The starting design is an antibody Fv that sits against a mostly helical face of a bacterial RelE/ParE family toxin from a type II toxin-antitoxin system. All structures and binding effects described here are computed, and none has been measured.

Toxin sequence: MTYSVSIKQSAAKAIDKLPREDRLRIITAIDQLKINPIAGSVLKGEFSGLRRIRIGSYRVVYEVQEQKLVVLVVRIGHRREVYR

Starting Fv: VH: EVQLQESGPSLVKPSQTLSLTCSVTGDSINRGVWSWIRKFPGNKLEYMGYILGLGFIYYHPSLKSRISITRDTSKNQHYLQLSSVTTEDTATYYCANDGGEYWGEGTLVTVSA VL: DIVLTQSPATLSVTPGDSVSLSCRASQSIGNYLHWYQQKSHESPRLLIKYASTLESGIPSRFSGSGSGTDFTLSINSVETEDFGMYFCQQAYSDPTTFGGGTKLEIK

The predicted pose of the binder on its target:
């Protein structure tokens, strides 16, 4: 049983601004969440209920919606910016 | 160790479809980005497109009306089809991972009447 | 499409010489440039990623420099196994593109 991936518009816009190679590395990592949605670390505090994966200096913040079998990508960005 | 090998006909007639197979060993094609590149006579390299392990596809705009890249994960293979070929499609065809660390040996495909 | 212009088209050298190969991009590509070697009857071999990062297993006589639009591959003390074609590739935008190549040949 595999999850589907949904990407919020703001996250999709952020990835479109990235160089091709960075974008492909990030998309590849997001694509793998279909098989292993819990691969990312659990976030706490303001981002409680979300998970994060790290790709170099970039972070992907996402939610696992188990009832829908959906991984919702909420934010993509540089580690210094993504949690703001 | 990851290895890639292209296979398919070495001679194709104009207007037919060129079909090639890339067999991958040492890693699963479900992971990563898998690409086709061709080298024309005169040493010109052209990136043709990619397939991500779980299904996203990109095609070079100049080829998008004629190209199809597909996969069979049970055989750990990905495939190139290029329809309506002309003699200008004569080239050595390579499969590779997109990062460029692993390339197949290449296969020369000649398009000729 | 981003055009990569490699120069010279051919470099004729004697083993032991040090050489530099140029790659110029039609627009800024940051450091998203990779270098490949291709010897006769072989597949391309990745030498350098991100303009300057030497790939594992590549001899230290190879080095890369540059950013933006102007890039250089340097070979310090060319060895006989170094003769062949050298290509640059930009990984900044789709479609990813290659330069026309520089042939390194024995004088």
């Amino acid at each position: 049983m595999t999850y589907s991936v949904s990407i919020k518009q703001s996250a999709a816009k952020a990835i479109d601004k990235l160089p091709r190679e960075d974008r492909l590395r990030i998309i590849t990592a997001i694509d793998q969440l279909k098989i292993n949605p819990i691969a990312g670390s659990v976030l706490k505090g303001e981002f409680s209920g979300l998970r994060r994966i790290r790709i170099g200096s970039y972070r992907v913040v996402y939610e696992v919606q188990e009832q829908k079998l959906v991984v919702l990508v909420v934010r993509i960005g540089h580690r210094r910016e993504v949690y703001r | 160790e990851v290895q890639l090998q292209e296979s398919g006909p070495s001679l194709v007639k104009p207007s037919q479809t060129l079909s090639l197979t890339c067999s991958v060993t040492g890693d699963s094609i479900n992971r990563g980005v898998w690409s086709w590149i061709r080298k024309f006579p005169g040493n010109k390299l052209e990136y043709m497109g990619y397939i991500l392990g779980l299904g996203f596809i990109y095609y070079h705009p100049s080829l998008k009306s004629r190209i199809s890249i597909t996969r069979d994960t049970s055989k750990n293979q990905h495939y190139l089809q290029l329809s309506s070929v002309t003699t200008e499609d004569t080239a050595t065809y390579y499969c590779a991972n997109d990062g460029g660390e692993y390339w197949g040996e290449g296969t020369l495909v000649t398009v000729s009447a | 499409d981003i055009v990569l212009t490699q120069s010279p088209a051919t470099l004729s050298v004697t083993p032991g010489d040090s050489v530099s190969l140029s790659c110029r991009a039609s627009q800024s590509i940051g450091n998203y440039l990779h270098w490949y070697q291709q010897k006769s009857h072989e597949s391309p071999r990745l030498l350098i990623k991100y303009a300057s990062t030497l790939e594992s297993g590549i001899p230290s006589r190879f080095s890369g420099s540059g950013s933006g639009t102007d890039f250089t591959l340097s070979i310090n003390s060319v060895e006989t196994e170094d003769f062949g074609m050298y290509f640059c590739q930009q990984a900044y935008s789709d479609p990813t593109t290659f330069g026309g190549g520089t042939k390194l040949e024995i004088k």

Numbering runs sequentially along each chain. Antibody residues are marked heavy-chain or light-chain, and the others belong to the toxin. The light-chain loops surround a charged patch from toxin Pro19 to Arg23, where light-chain Asp94 and heavy-chain Asp98 both pair with Arg20. Heavy-chain CDR2 covers Leu24, Ile27 and Asp31 farther along the helix.

The first step combines heavy-chain L52F and D98A, replacing a leucine that rests on Ile27 and an aspartate that pairs with Arg20. The modelled interface deteriorates, so the starting Fv remains the working design. Phenylalanine still meets Ile27, but alanine only grazes Leu24, making the lost salt bridge a likely cost.

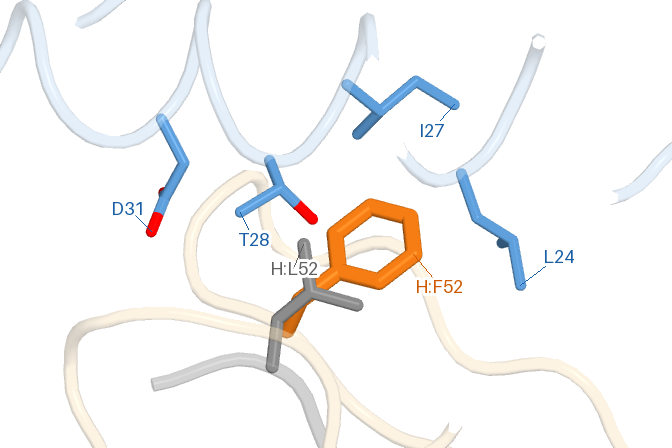
Heavy-chain L52F is shown with the old side chain in gray, the new one in orange, and toxin Leu24, Ile27, Thr28 and Asp31 in blue. Each close-up shows one of several predicted models, with close polar atoms joined by dashes; only those that persist from model to model count as bonds in the text.

Next, heavy-chain R31T replaces a contact with Gln32, and light-chain A91E alters a residue whose backbone bonds to that of Glu21. Predicted affinity is far lower. No reliable binding arrangement emerges, although an acid placed beside Glu21 would plausibly repel it.

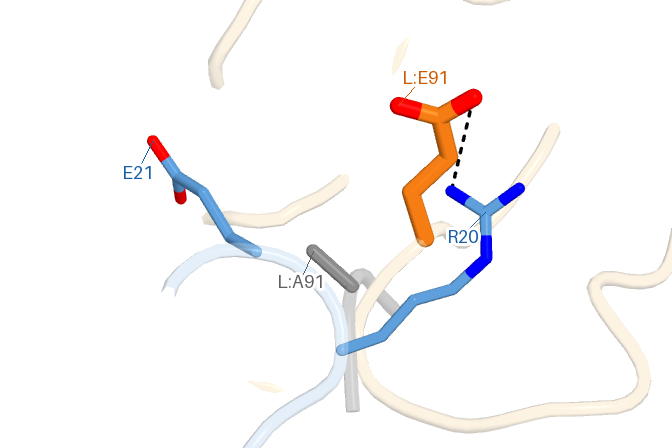
Light-chain A91E appears with toxin Arg20 and Glu21.

Heavy-chain F56Y adds a hydroxyl to a ring lying against Ile27, while light-chain S93Y enlarges a residue that brushes Arg20. The pair is computed to be favorable and enters the working design. Both tyrosines touch the toxin only lightly, so the contacts do not explain the gain.

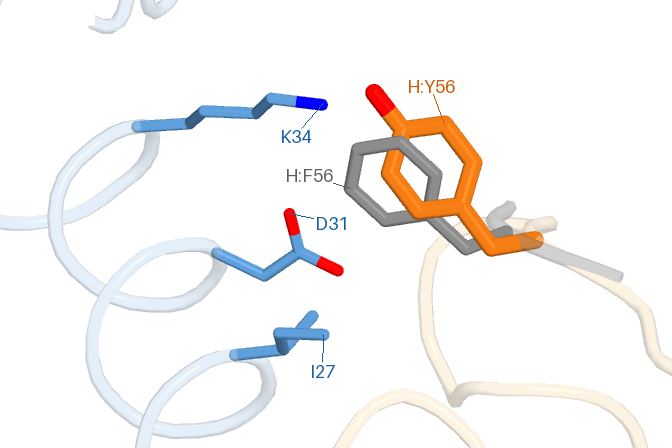
Heavy-chain F56Y is drawn with toxin Ile27, Asp31 and Lys34.

Light-chain A91R and T96S then change residues that lie against Glu21 and Arg20, respectively. Predicted affinity is essentially unchanged, and neither is kept. Serine preserves the Arg20 contact. Arginine forms a salt bridge with Glu21 but approaches the positive Arg20, and light-chain His34 and Lys49 lose their bonds to Glu21, so gains and losses may cancel.

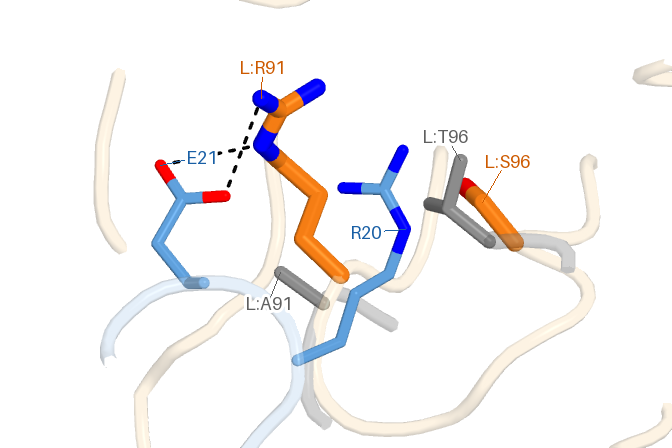
Light-chain A91R and T96S appear with toxin Arg20 and Glu21.

Light-chain Y92L replaces a ring against Pro19, and light-chain D94Q neutralizes the partner of Arg20 and Arg23. Together they are predicted to destabilize the complex greatly. The antibody sits differently, with leucine retaining the Pro19 contact and a backbone bond to Arg20. Glutamine merely rests against Arg23, suggesting that the two lost salt bridges matter.

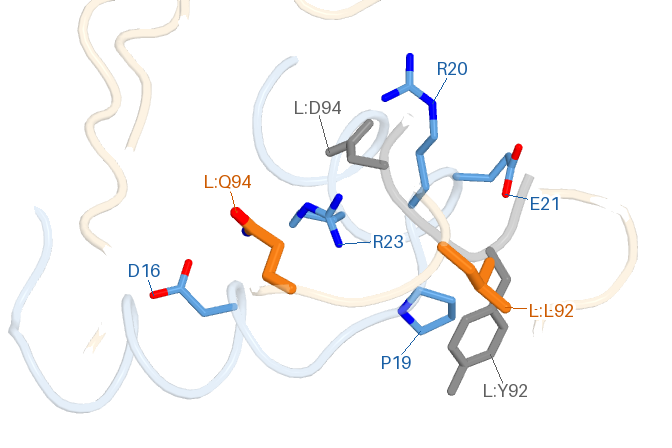
Light-chain Y92L and D94Q are shown with toxin Pro19, Arg20 and Arg23.

Heavy-chain G53N adds a side chain where there is no lasting contact, and light-chain T96S again trims a neighbor of Arg20. The modelled interface improves, and both mutations are carried forward. Asparagine hydrogen-bonds to Asp31, serine keeps the Arg20 contact, and heavy-chain Leu52 and Leu54 gain hydrophobic contacts. A better-seated heavy-chain loop is a plausible cause, though neither mutation is tested alone.

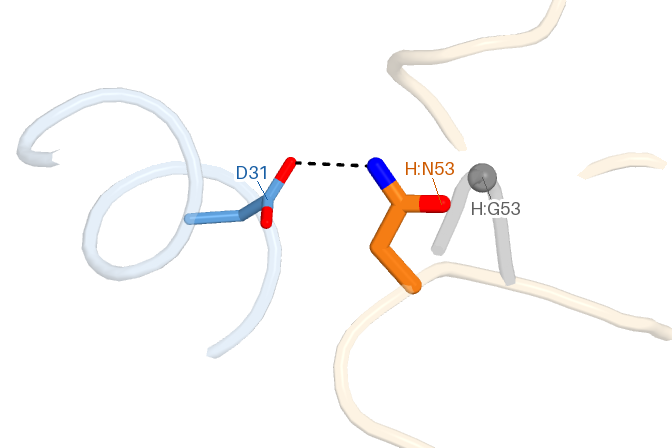
Heavy-chain G53N appears beside toxin Asp31, with the old binder laid onto the new pose.

Heavy-chain L54I reshapes a leucine touching Val5, Ile30 and Asp31, while light-chain S96T restores threonine beside Arg20. This step is expected to hurt. Threonine still meets Arg20, but isoleucine lies against Ile27 and Asp31, perhaps because branching nearer the backbone limits its reach toward Val5 and Ile30.

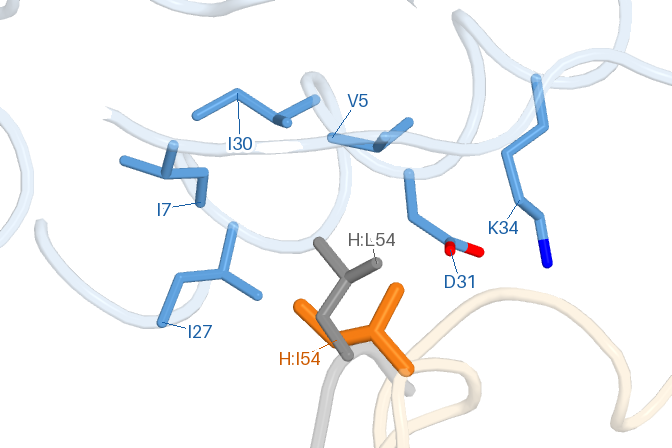
Heavy-chain L54I is drawn among toxin Val5, Ile27, Ile30 and Asp31.

Light-chain H34Y and Y92L replace a histidine bonded to Glu21 and the tyrosine over Pro19. The result is computed to be strongly unfavorable. The new tyrosine finds no stable partner, leucine keeps only the backbone bond, and light-chain Tyr32 loses its Pro19 contact and its hydrogen bond to Asp22. The fit around the start of the helix probably loosens.

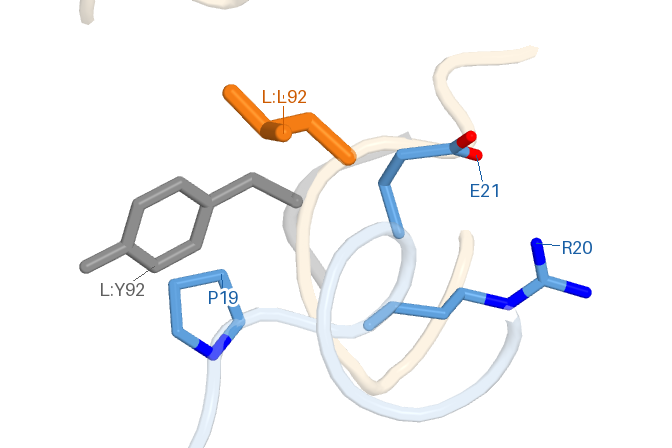
Light-chain Y92L appears with toxin Pro19, Arg20 and Glu21.

In the heavy chain, N30L changes a residue that skims Asp31, and D98E lengthens the acid paired with Arg20. Predicted affinity falls sharply. Leucine makes a backbone hydrogen bond with Gln32. Glutamate keeps the salt bridge but approaches Glu21, which loses its pairing with light-chain Lys49, so the extra length may introduce repulsion.

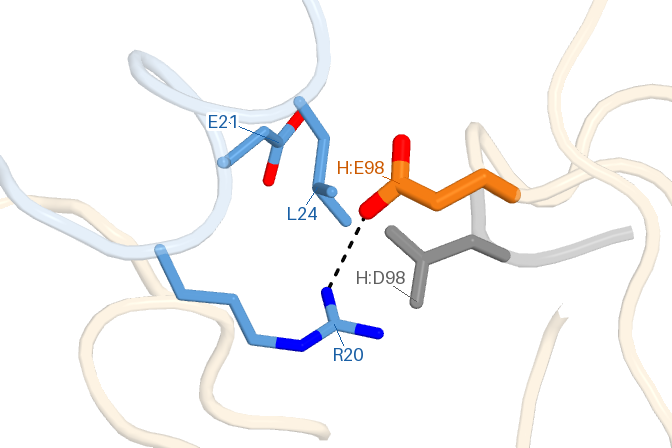
Heavy-chain D98E is shown with toxin Arg20, Glu21 and Leu24.

Heavy-chain L52M alters the contact with Leu24 and Ile27, and light-chain D94W replaces the acid bridging Arg20 and Arg23. The modelled interface deteriorates severely. The antibody cannot be placed with confidence, but a bulky, neutral ring seems a poor substitute for a carboxylate serving two arginines.

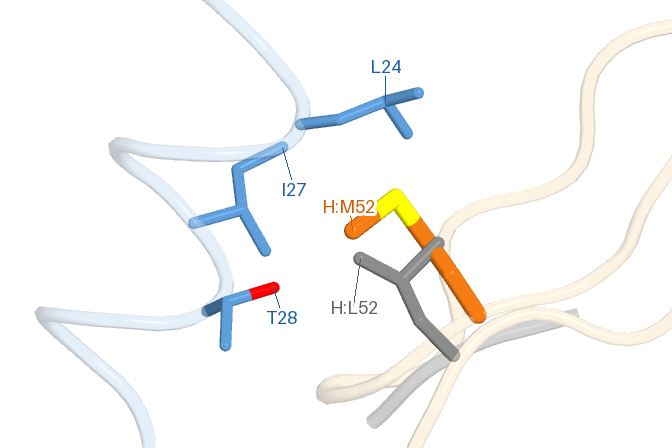
Heavy-chain L52M appears with toxin Leu24, Ile27 and Thr28.

Heavy-chain N53L and L54F change the asparagine bonded to Asp31 and the leucine reaching Val5 and Ile30. They are expected to hurt considerably. Both new residues touch Asp31, but leucine cannot supply the side-chain hydrogen bond, and phenylalanine meets Lys34 in place of the two hydrophobic residues. Either loss could contribute.

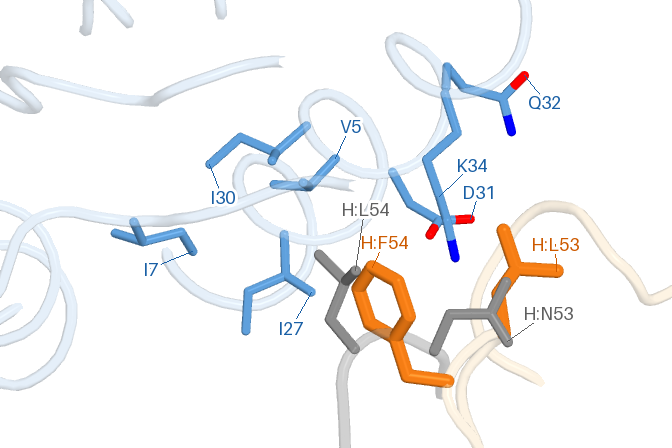
Heavy-chain N53L and L54F are drawn with toxin Val5, Ile30, Asp31 and Lys34.

Light-chain Y32N removes a ring spanning Pro19, Glu21 and Asp22, while light-chain D94E extends the partner of Arg20 and Arg23. Predicted affinity is much lower. With no dependable structure, the cause is uncertain, but lost aromatic packing and a displaced charge are both candidates.

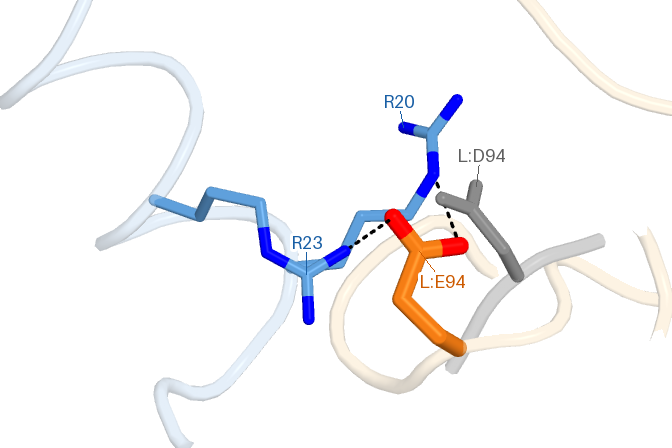
Light-chain D94E appears with toxin Arg20 and Arg23.

Heavy-chain E101T removes an acid with no persistent toxin contact, and light-chain A91R revisits the alanine against Glu21. This step is predicted to stabilize the complex, and both mutations join the working design. Arginine again takes over Glu21 from light-chain His34 and Lys49, and heavy-chain Asn30 gains a backbone hydrogen bond with Lys34. Since the earlier pair containing this arginine brings no net gain, the benefit may depend on the removed acid or the altered heavy-chain CDR2.

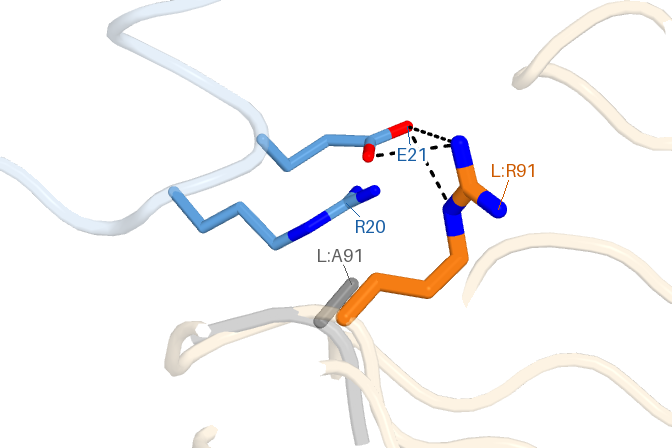
Light-chain A91R is shown with toxin Arg20 and Glu21.

Heavy-chain L54I again replaces the leucine against Val5, Ile30 and Asp31, now alongside light-chain Y50D, at a tyrosine bonded to Glu21 and Arg25. The combination is computed to be highly unfavorable. Isoleucine once more misses Val5 and Ile30, while aspartate loses both hydrogen bonds and probably repels Glu21.

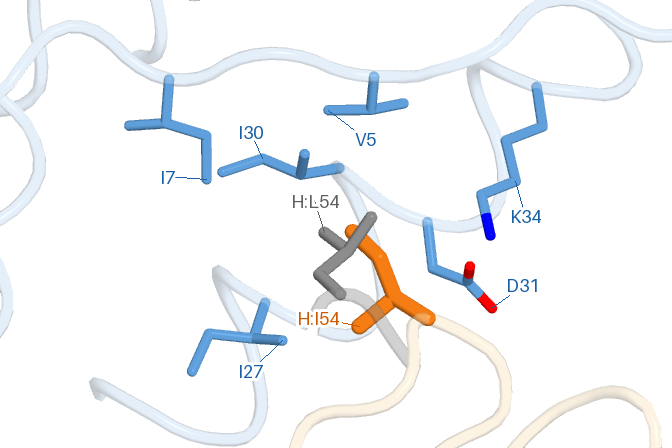
Heavy-chain L54I appears with toxin Val5, Ile30, Asp31 and Lys34.

Heavy-chain L52P and Y56L replace two residues against Ile27, the first of which also touches Leu24. Predicted affinity is lower. The new leucine maintains its Ile27 contact, but proline scarcely reaches Ile27 and leaves Leu24, probably thinning the hydrophobic cover of the helix.

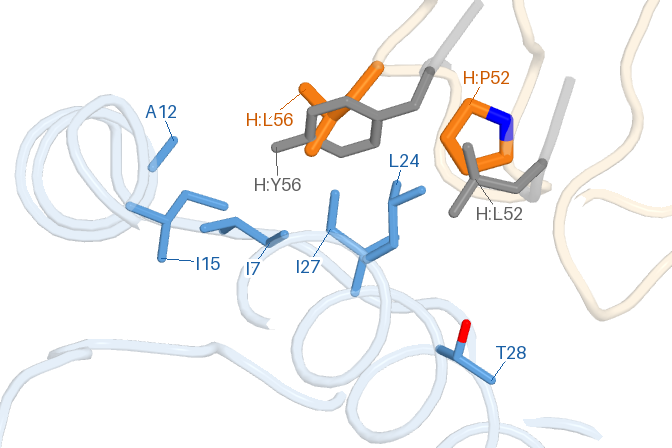
Heavy-chain L52P and Y56L are drawn with toxin Leu24, Ile27 and Thr28.

The best design overall carries heavy-chain G53N, F56Y and E101T with light-chain A91R, S93Y and T96S. Its predicted affinity is far higher than that of the starting Fv, and its interface is modelled with confidence.

Final Fv: VH: EVQLQESGPSLVKPSQTLSLTCSVTGDSINRGVWSWIRKFPGNKLEYMGYILNLGYIYYHPSLKSRISITRDTSKNQHYLQLSSVTTEDTATYYCANDGGTYWGEGTLVTVSA VL: DIVLTQSPATLSVTPGDSVSLSCRASQSIGNYLHWYQQKSHESPRLLIKYASTLESGIPSRFSGSGSGTDFTLSINSVETEDFGMYFCQQRYYDPSTFGGGTKLEIK

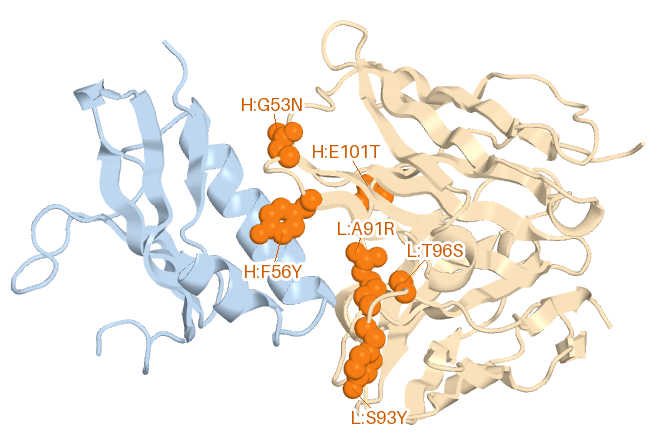
The final complex shows the toxin in pale blue and the antibody in pale orange, with side chains that differ from the start as orange spheres.

Against this toxin, the predictions favor matched charges at one end of the helix and closely fitted hydrophobic groups farther along, although paired mutations leave individual contributions uncertain. Arg20 is best served by short acids at heavy-chain 98 and light-chain 94, the latter also engaging Arg23. Tyrosines at light-chain 32, 50 and 92 cover Pro19 and Glu21 and supply hydrogen bonds, and Glu21 accepts an arginine at light-chain 91. Leucines at heavy-chain 52 and 54 suit Leu24, Ile27, Val5 and Ile30, supported by a tyrosine at heavy-chain 56, while Asp31 favors a hydrogen-bonding partner such as heavy-chain Asn53. The predictions disfavor bringing acids close to Glu21, neutralizing or lengthening the two aspartates, shrinking those three light-chain tyrosines, and reshaping the two leucines, even by seemingly conservative mutations.